A nanobody approaching this site on a bacterial DUF1330 domain-containing protein faced a problem of mixed chemistry. Methionine, alanine and proline offered nonpolar surface along the helices, but they lay among acidic and basic side chains, which are costly to strip of water unless given a partner.

The target sequence was: MTAYIISRVSISDRQAMTGYMADAPESVHAYGGEYLVRTGDITALEGDAAYERVVVVKFPDRDKALAWYHSDEYRALRDVRWRSAEAHIICVPGEEG

The starting nanobody was: QVQLQESGGGLVQAGGSLRLSCAASGNIFSKSWNGWYRQAPGKERELVASIFRRGKAVYADSVKGRFTISRDNAKNTVYLQMNSLKPEDTAVYYCAAYYLRPSDDDPFYYDYYKYWGQGTQVTVSS

Modelled complex:
Amino acid sequence: MTAYIISRVSISDRQAMTGYMADAPESVHAYGGEYLVRTGDITALEGDAAYERVVVVKFPDRDKALAWYHSDEYRALRDVRWRSAEAHIICVPGEEG
Amino acid sequence: QVQLQESGGGLVQAGGSLRLSCAASGNIFSKSWNGWYRQAPGKERELVASIFRRGKAVYADSVKGRFTISRDNAKNTVYLQMNSLKPEDTAVYYCAAYYLRPSDDDPFYYDYYKYWGQGTQVTVSS
Repeated sequence: MTAYIISRVSISDRQAMTGYMADAPESVHAYGGEYLVRTGDITALEGDAAYERVVVVKFPDRDKALAWYHSDEYRALRDVRWRSAEAHIICVPGEEG
Repeated sequence: QVQLQESGGGLVQAGGSLRLSCAASGNIFSKSWNGWYRQAPGKERELVASIFRRGKAVYADSVKGRFTISRDNAKNTVYLQMNSLKPEDTAVYYCAAYYLRPSDDDPFYYDYYKYWGQGTQVTVSS
């Protein structure tokens, strides 16, 4: 069953995040991930819209999404993001098509 | 517009070897992530090997130790060396590239483009 990683991100230190922005997509692709949404063009309808950007990544299944998140390839990049951005990240299942 | 073309598929006996090639019409492989996918009849397409822009390779468990991905930037070509082939490796193999470019609006962010080849058939007889 397809899985989605949904991220809401506000970048606090662009200079520190430069390497993340360049290298994170490769780590995603290596685990079969595909970016469906990467945008800062956000219309707030309800609630707090404090986050700068939304990213949605589709993975073949939850195991692949979690393997990516915990992978050696992503770990160093995650450490960069932890110190350079504020993020809310979840993994959810897709609906059966 | 970039086009990818696979070659090197064919029929081979179990235990044999094949080398797949993926040539690009533009100079993109030094700036892109490259992957090989396969799709067997009635199955979903799966990633089997990938190579990062800086040369690190990642493999699916089912092919690790048997398949090797490599890249020749001068020839703008990515290869998949397939050794110790098994009947379960029978599939159409697709080359893919994700090319990243700094966005025109804000170069801190990236636009990326996904390219697929047309596929090449690999058939492994028992």

All structures and binding effects described here were predicted by computation, and none was measured. Residues are numbered sequentially along each chain, not by an antibody scheme. Each round edited the working design, meaning the best so far, and was judged against it.

The first round examined S50V in CDR2, and predicted binding was essentially unaffected. Valine rested on the target's Ala30, which serine had only grazed, but the binder's Trp33 gave up that alanine while gaining other contacts. The edit apparently redistributed the packing, and it was not retained.

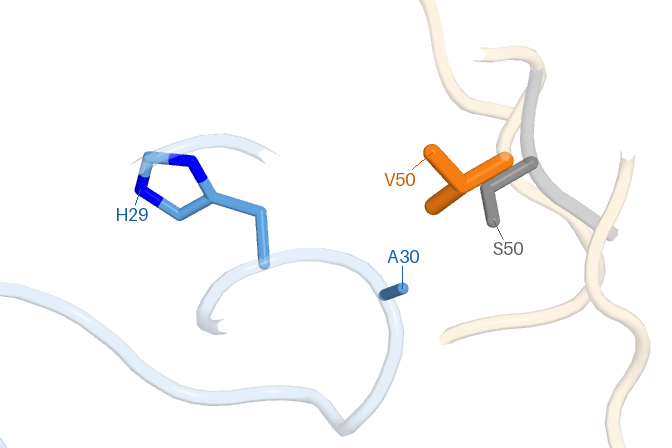
S50V near the target's His29 and Ala30, with the old side chain gray, the new one orange and target residues blue. In every panel, a dashed line is a polar contact in that particular model; only those that persist from model to model count as bonds in the text.

In round two, F108I in CDR3 seemed to hurt predicted binding. Phenylalanine had spanned the target's Ile11, Arg14, Met17 and Met21, whereas isoleucine gained Thr18 but lost Ile11 and Met21. The shorter, branched side chain probably could not cover this largely nonpolar patch.

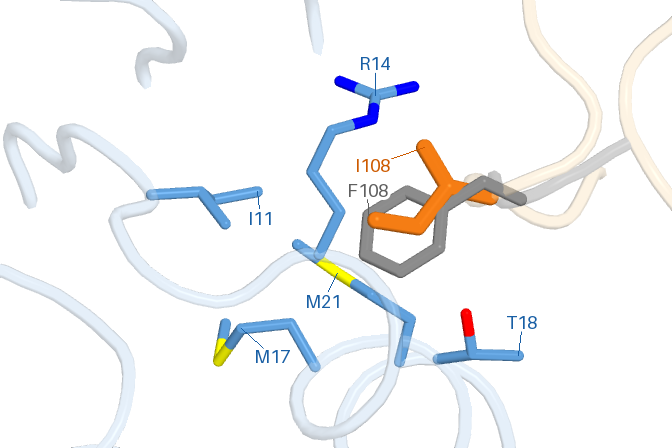
F108I with the target's Ile11, Arg14, Met17, Thr18 and Met21.

D106Y, also in CDR3, made for a far worse predicted binder in round three. Aspartate had formed a salt bridge with the target's Arg14, which neutral tyrosine cannot do. The variant could not be placed reliably on the target, so that explanation remained an inference.

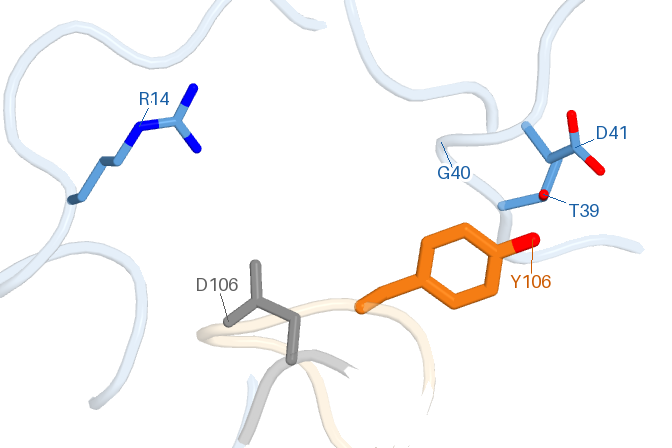
D106Y with the target's Arg14, Thr39, Gly40 and Asp41.

Round four examined D106E, which diminished predicted binding, though less severely. Glutamate preserved the charge that had paired with the target's Arg14, yet its binding geometry was also uncertain. The two edits suggested that both the charge and the short reach of aspartate mattered.

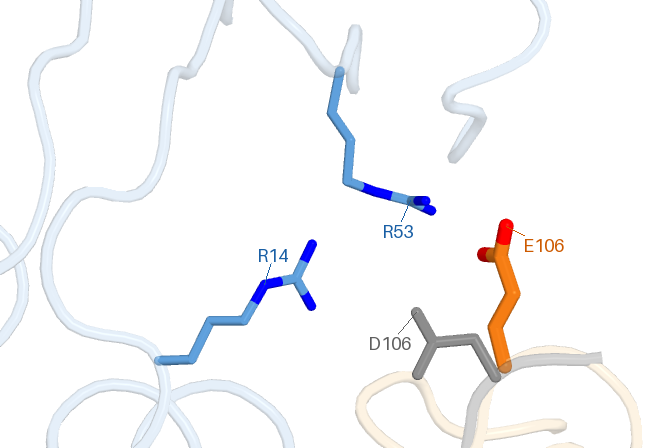
D106E with the target's Arg14 and Arg53.

V58I in CDR2, the edit of round five, seemed not to matter for predicted binding. Valine had touched the target's Ala30 and Glu73, and isoleucine kept only the latter. The extra carbon brought no evident benefit, and valine stayed.

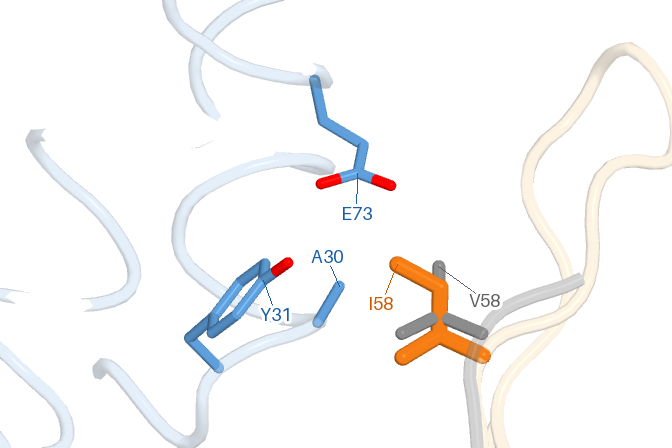
V58I with the target's Ala30, Tyr31 and Glu73.

In round six, K56R in CDR2 together with F108L made for a much poorer predicted binder. Lys56 had formed a salt bridge with the target's Glu73, and Phe108 had covered the methionine patch, but the variant had no dependable model. Losing the ring was a plausible cause, given round two, although the edits could not be separated.

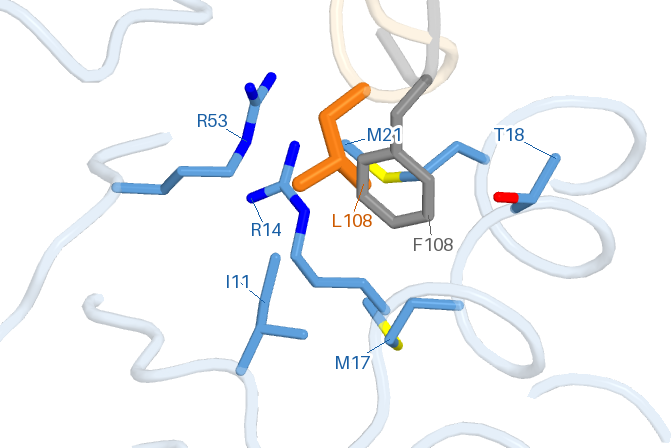
F108L with the target's Ile11, Arg14, Met17, Thr18, Met21 and Arg53.

Round seven examined F52K in CDR2, and predicted binding was greatly diminished. The ring had lain across the target's Glu26, Ser27, Ala30 and Glu73. Although those glutamates might seem to invite lysine, no convincing bound arrangement emerged, suggesting that a flexible cation was a poor substitute for a flat packing surface.

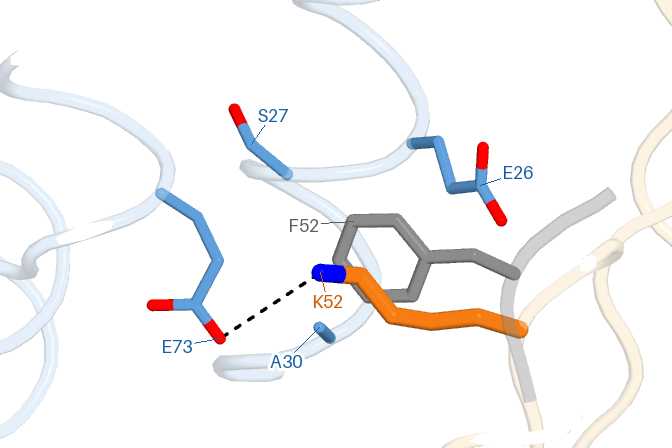
F52K with the target's Glu26, Ser27, Ala30 and Glu73.

F108Y seemed to hurt predicted binding badly in round eight. Tyrosine added only a hydroxyl to the ring, yet the complex could no longer be modelled with confidence. The patch around the target's Ile11 and Met21 perhaps offered neither room nor a partner for that polar group.

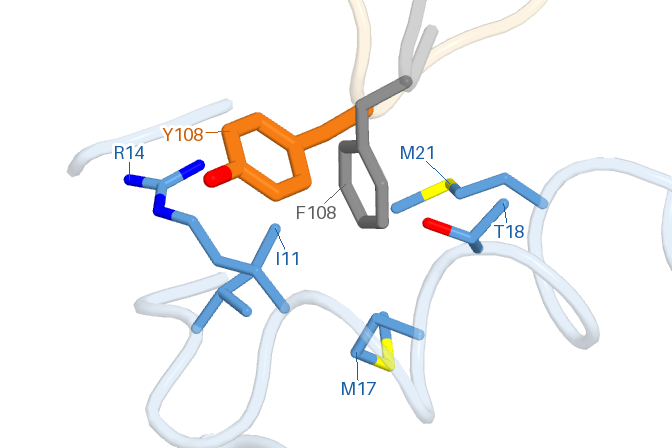
F108Y with the target's Ile11, Arg14, Met17, Thr18 and Met21.

Round nine paired F108Y with W33I in CDR1, making for a worse predicted binder. Tyr108 touched the target's Arg14 and Thr18 but had left Ile11 and both methionines. Ile33 kept the target's Glu26 and lost tryptophan's contacts with His29 and Ala30. The penalty was milder than for F108Y alone, hinting that W33I offset part of it.

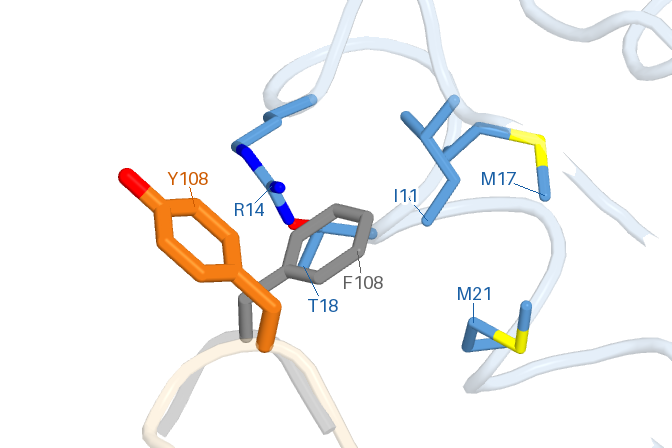
F108Y, made alongside W33I, with the target's Ile11, Arg14, Met17, Thr18 and Met21.

Round ten examined W33L, which greatly enhanced predicted binding and was carried into the working design. Leucine retained tryptophan's contacts with the target's Glu26, His29 and Ala30. Meanwhile the binder's Ser50 packed against Ala30 and hydrogen-bonded to its backbone, and framework Leu47 moved from Ala30 to the target's Tyr31. That hydrogen bond had also appeared with Ile33, so removing the bulky indole probably let the helix settle closer, with leucine preserving packing that isoleucine had not.

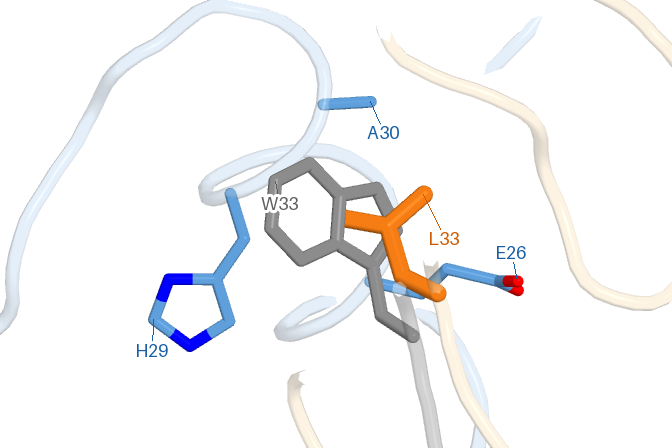
W33L with the target's Glu26, His29 and Ala30.

In round eleven, D104Y in CDR3 seemed immaterial to predicted binding. Neither side chain made lasting contact with the target, which probably explained the tolerance, and the edit was dropped.

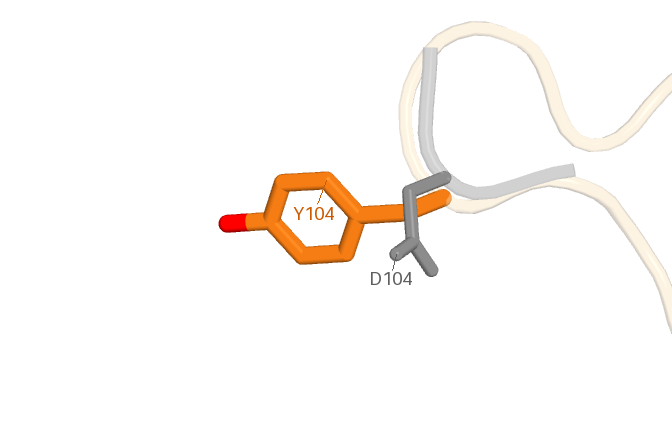
D104Y, with no target residue close enough to be drawn.

F52Q and the CDR3 edit Y112G left the predicted binder about as good as before in round twelve. Gln52 lost the target's Glu26 and Ser27 but still packed on Ala30 and Glu73, hydrogen-bonding to the latter. Gly112 surrendered tyrosine's contacts with the target's His29, Tyr35 and Arg38, while the binder's Lys56 gained a hydrogen bond to the target's Tyr31. Gains may have balanced losses, and neither edit was kept.

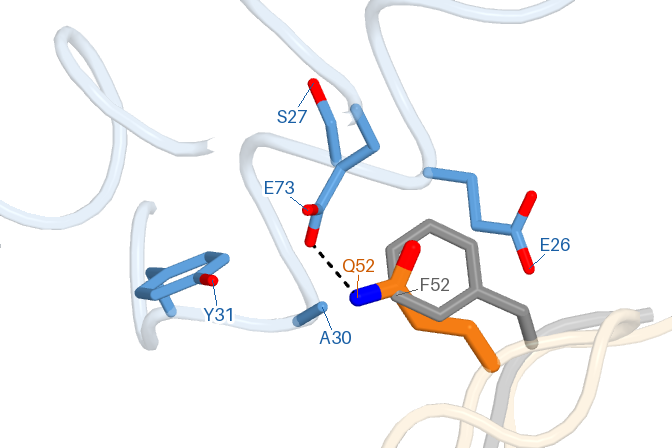
F52Q with the target's Glu26, Ser27, Ala30, Tyr31 and Glu73.

Round thirteen examined F52N, and predicted binding was sharply diminished. Of the ring's partners on the target, asparagine retained only Glu26, and the binder's Leu47 also lost the target's Tyr31. Being shorter than glutamine, asparagine apparently could not reach Ala30 and Glu73.

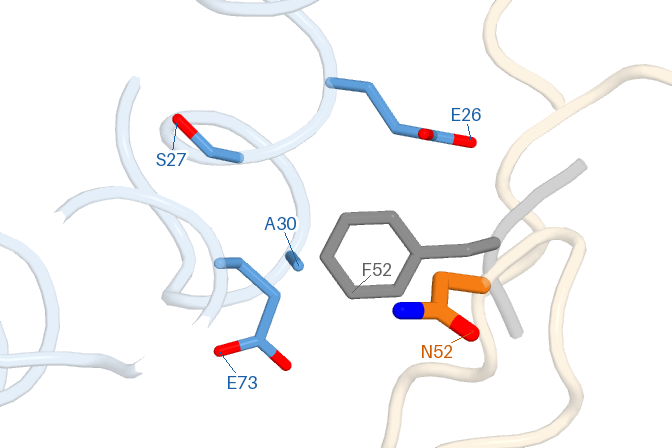
F52N with the target's Glu26, Ser27, Ala30 and Glu73.

In round fourteen, L100H in CDR3 seemed to help predicted binding, and it joined W33L in the working design. Leucine had touched only the target's Pro25. Histidine kept that contact, extended to Glu26 and hydrogen-bonded to His29. A ring able both to pack and to hydrogen-bond plausibly suited this partly polar helix face.

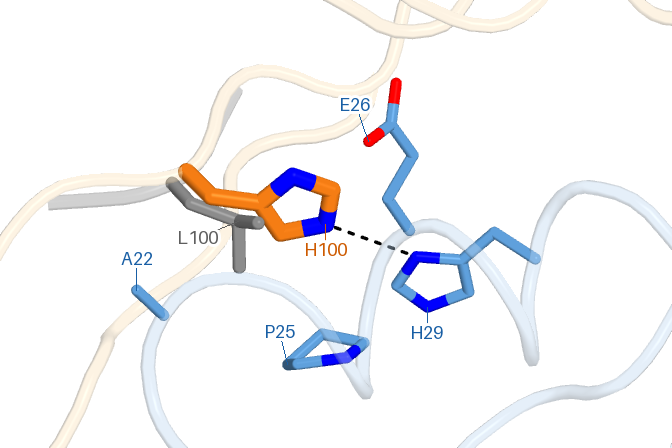
L100H with the target's Ala22, Pro25, Glu26 and His29.

K56H made for a practically unchanged predicted binder in round fifteen. Histidine still packed against the target's Glu73 and replaced the salt bridge with a hydrogen bond. Either polar interaction appeared adequate, and lysine remained.

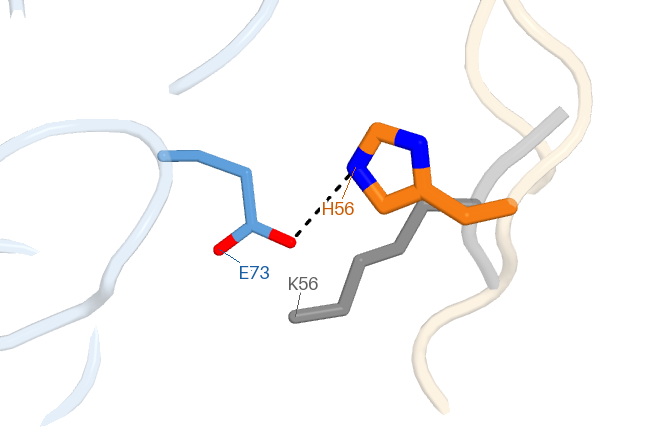
K56H with the target's Glu73.

Round sixteen examined Y98K in CDR3, which severely diminished predicted binding. In the working design, tyrosine had packed against the target's His29 and Glu34 and hydrogen-bonded to the glutamate. The lysine variant's placement was uncertain, but the possibility of an ion pair apparently did not compensate for the ring.

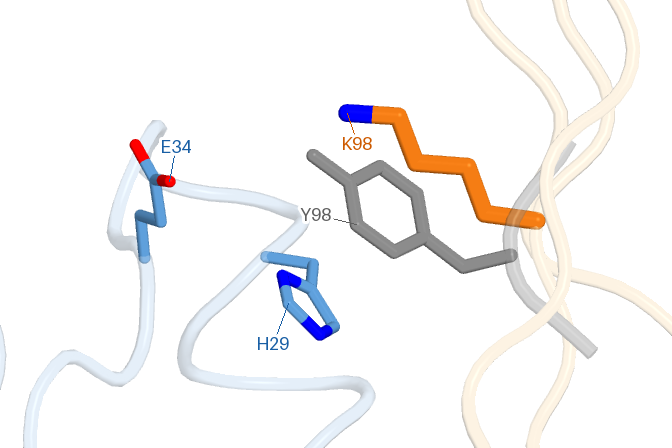
Y98K with the target's His29 and Glu34.

In round seventeen, F52R combined with K114H in CDR3 seemed very harmful to predicted binding. Arg52 kept all the ring's partners and added salt bridges to the target's Glu26 and Glu73, while His114 lost lysine's salt bridge to the target's Glu34. These contacts did not readily explain so large a decline. Burying charge at position 52 may have been costly, as F52K had suggested, but neither edit was tested alone.

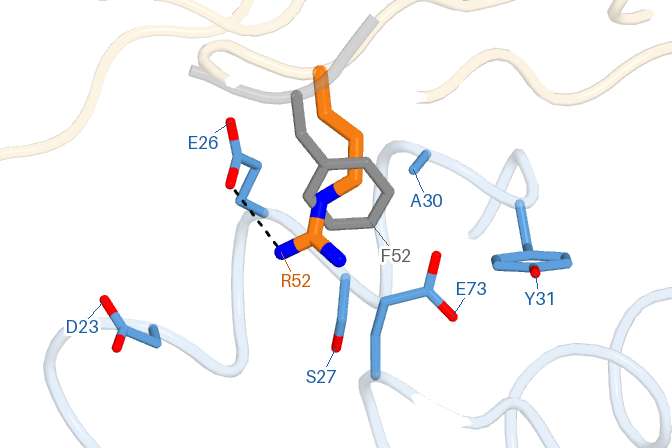
F52R with the target's Asp23, Glu26, Ser27, Ala30, Tyr31 and Glu73.

N34L in CDR1 and Y113D in CDR3 made for a better predicted binder in round eighteen, and both were adopted. Neither position touched the target steadily before or after, and the salt bridge from the binder's Lys114 to the target's Glu34 disappeared. The contacts therefore left the gain unexplained. An effect on loop conformation was possible, but could not be assigned to either edit.

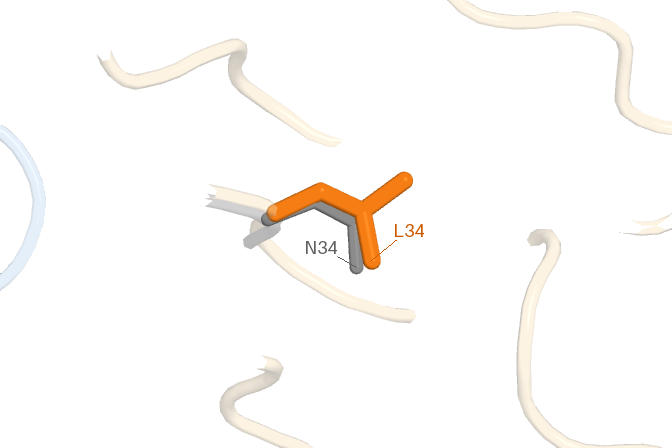
N34L, with no target residue close enough to be drawn.

The best design overall thus carried W33L, N34L, L100H and Y113D. Its interface was modelled with confidence, and it was predicted to bind far better than the starting nanobody.

Its sequence was: QVQLQESGGGLVQAGGSLRLSCAASGNIFSKSLLGWYRQAPGKERELVASIFRRGKAVYADSVKGRFTISRDNAKNTVYLQMNSLKPEDTAVYYCAAYYHRPSDDDPFYYDYDKYWGQGTQVTVSS

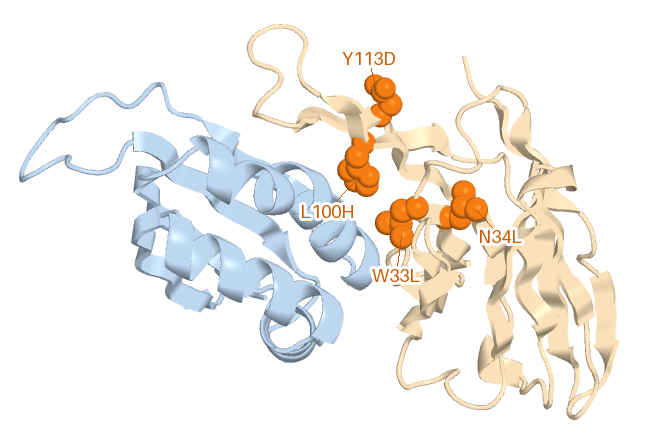
The whole final complex, with the target pale blue, the binder pale orange and the side chains that differ from the start as orange spheres.

Taken together, the predictions favored close packing along the target's helix from Pro25 to Tyr31. On the binder, this meant leucine rather than tryptophan at 33, with Ser50 reaching the backbone of the target's Ala30, a hydrogen-bonding histidine at 100, and aromatic rings at 52 and 98. In CDR3, the predictions favored phenylalanine at 108 for the target's methionine patch and aspartate at 106 for its Arg14. Position 56 accepted lysine or histidine opposite the target's Glu73. The binder's Arg53, paired with the target's Asp23 and Glu26, and its Tyr109 and Tyr110, against the target's Met21, also formed part of the interface but were never varied.

The predictions disfavored a hydroxyl or an aliphatic substitute at 108, a longer or uncharged residue at 106, and a short amide at 52, where glutamine was tolerated in the one pairing tried. They also disfavored trading the ring at 52 or 98 for a cation, however inviting the target's neighboring glutamates appeared.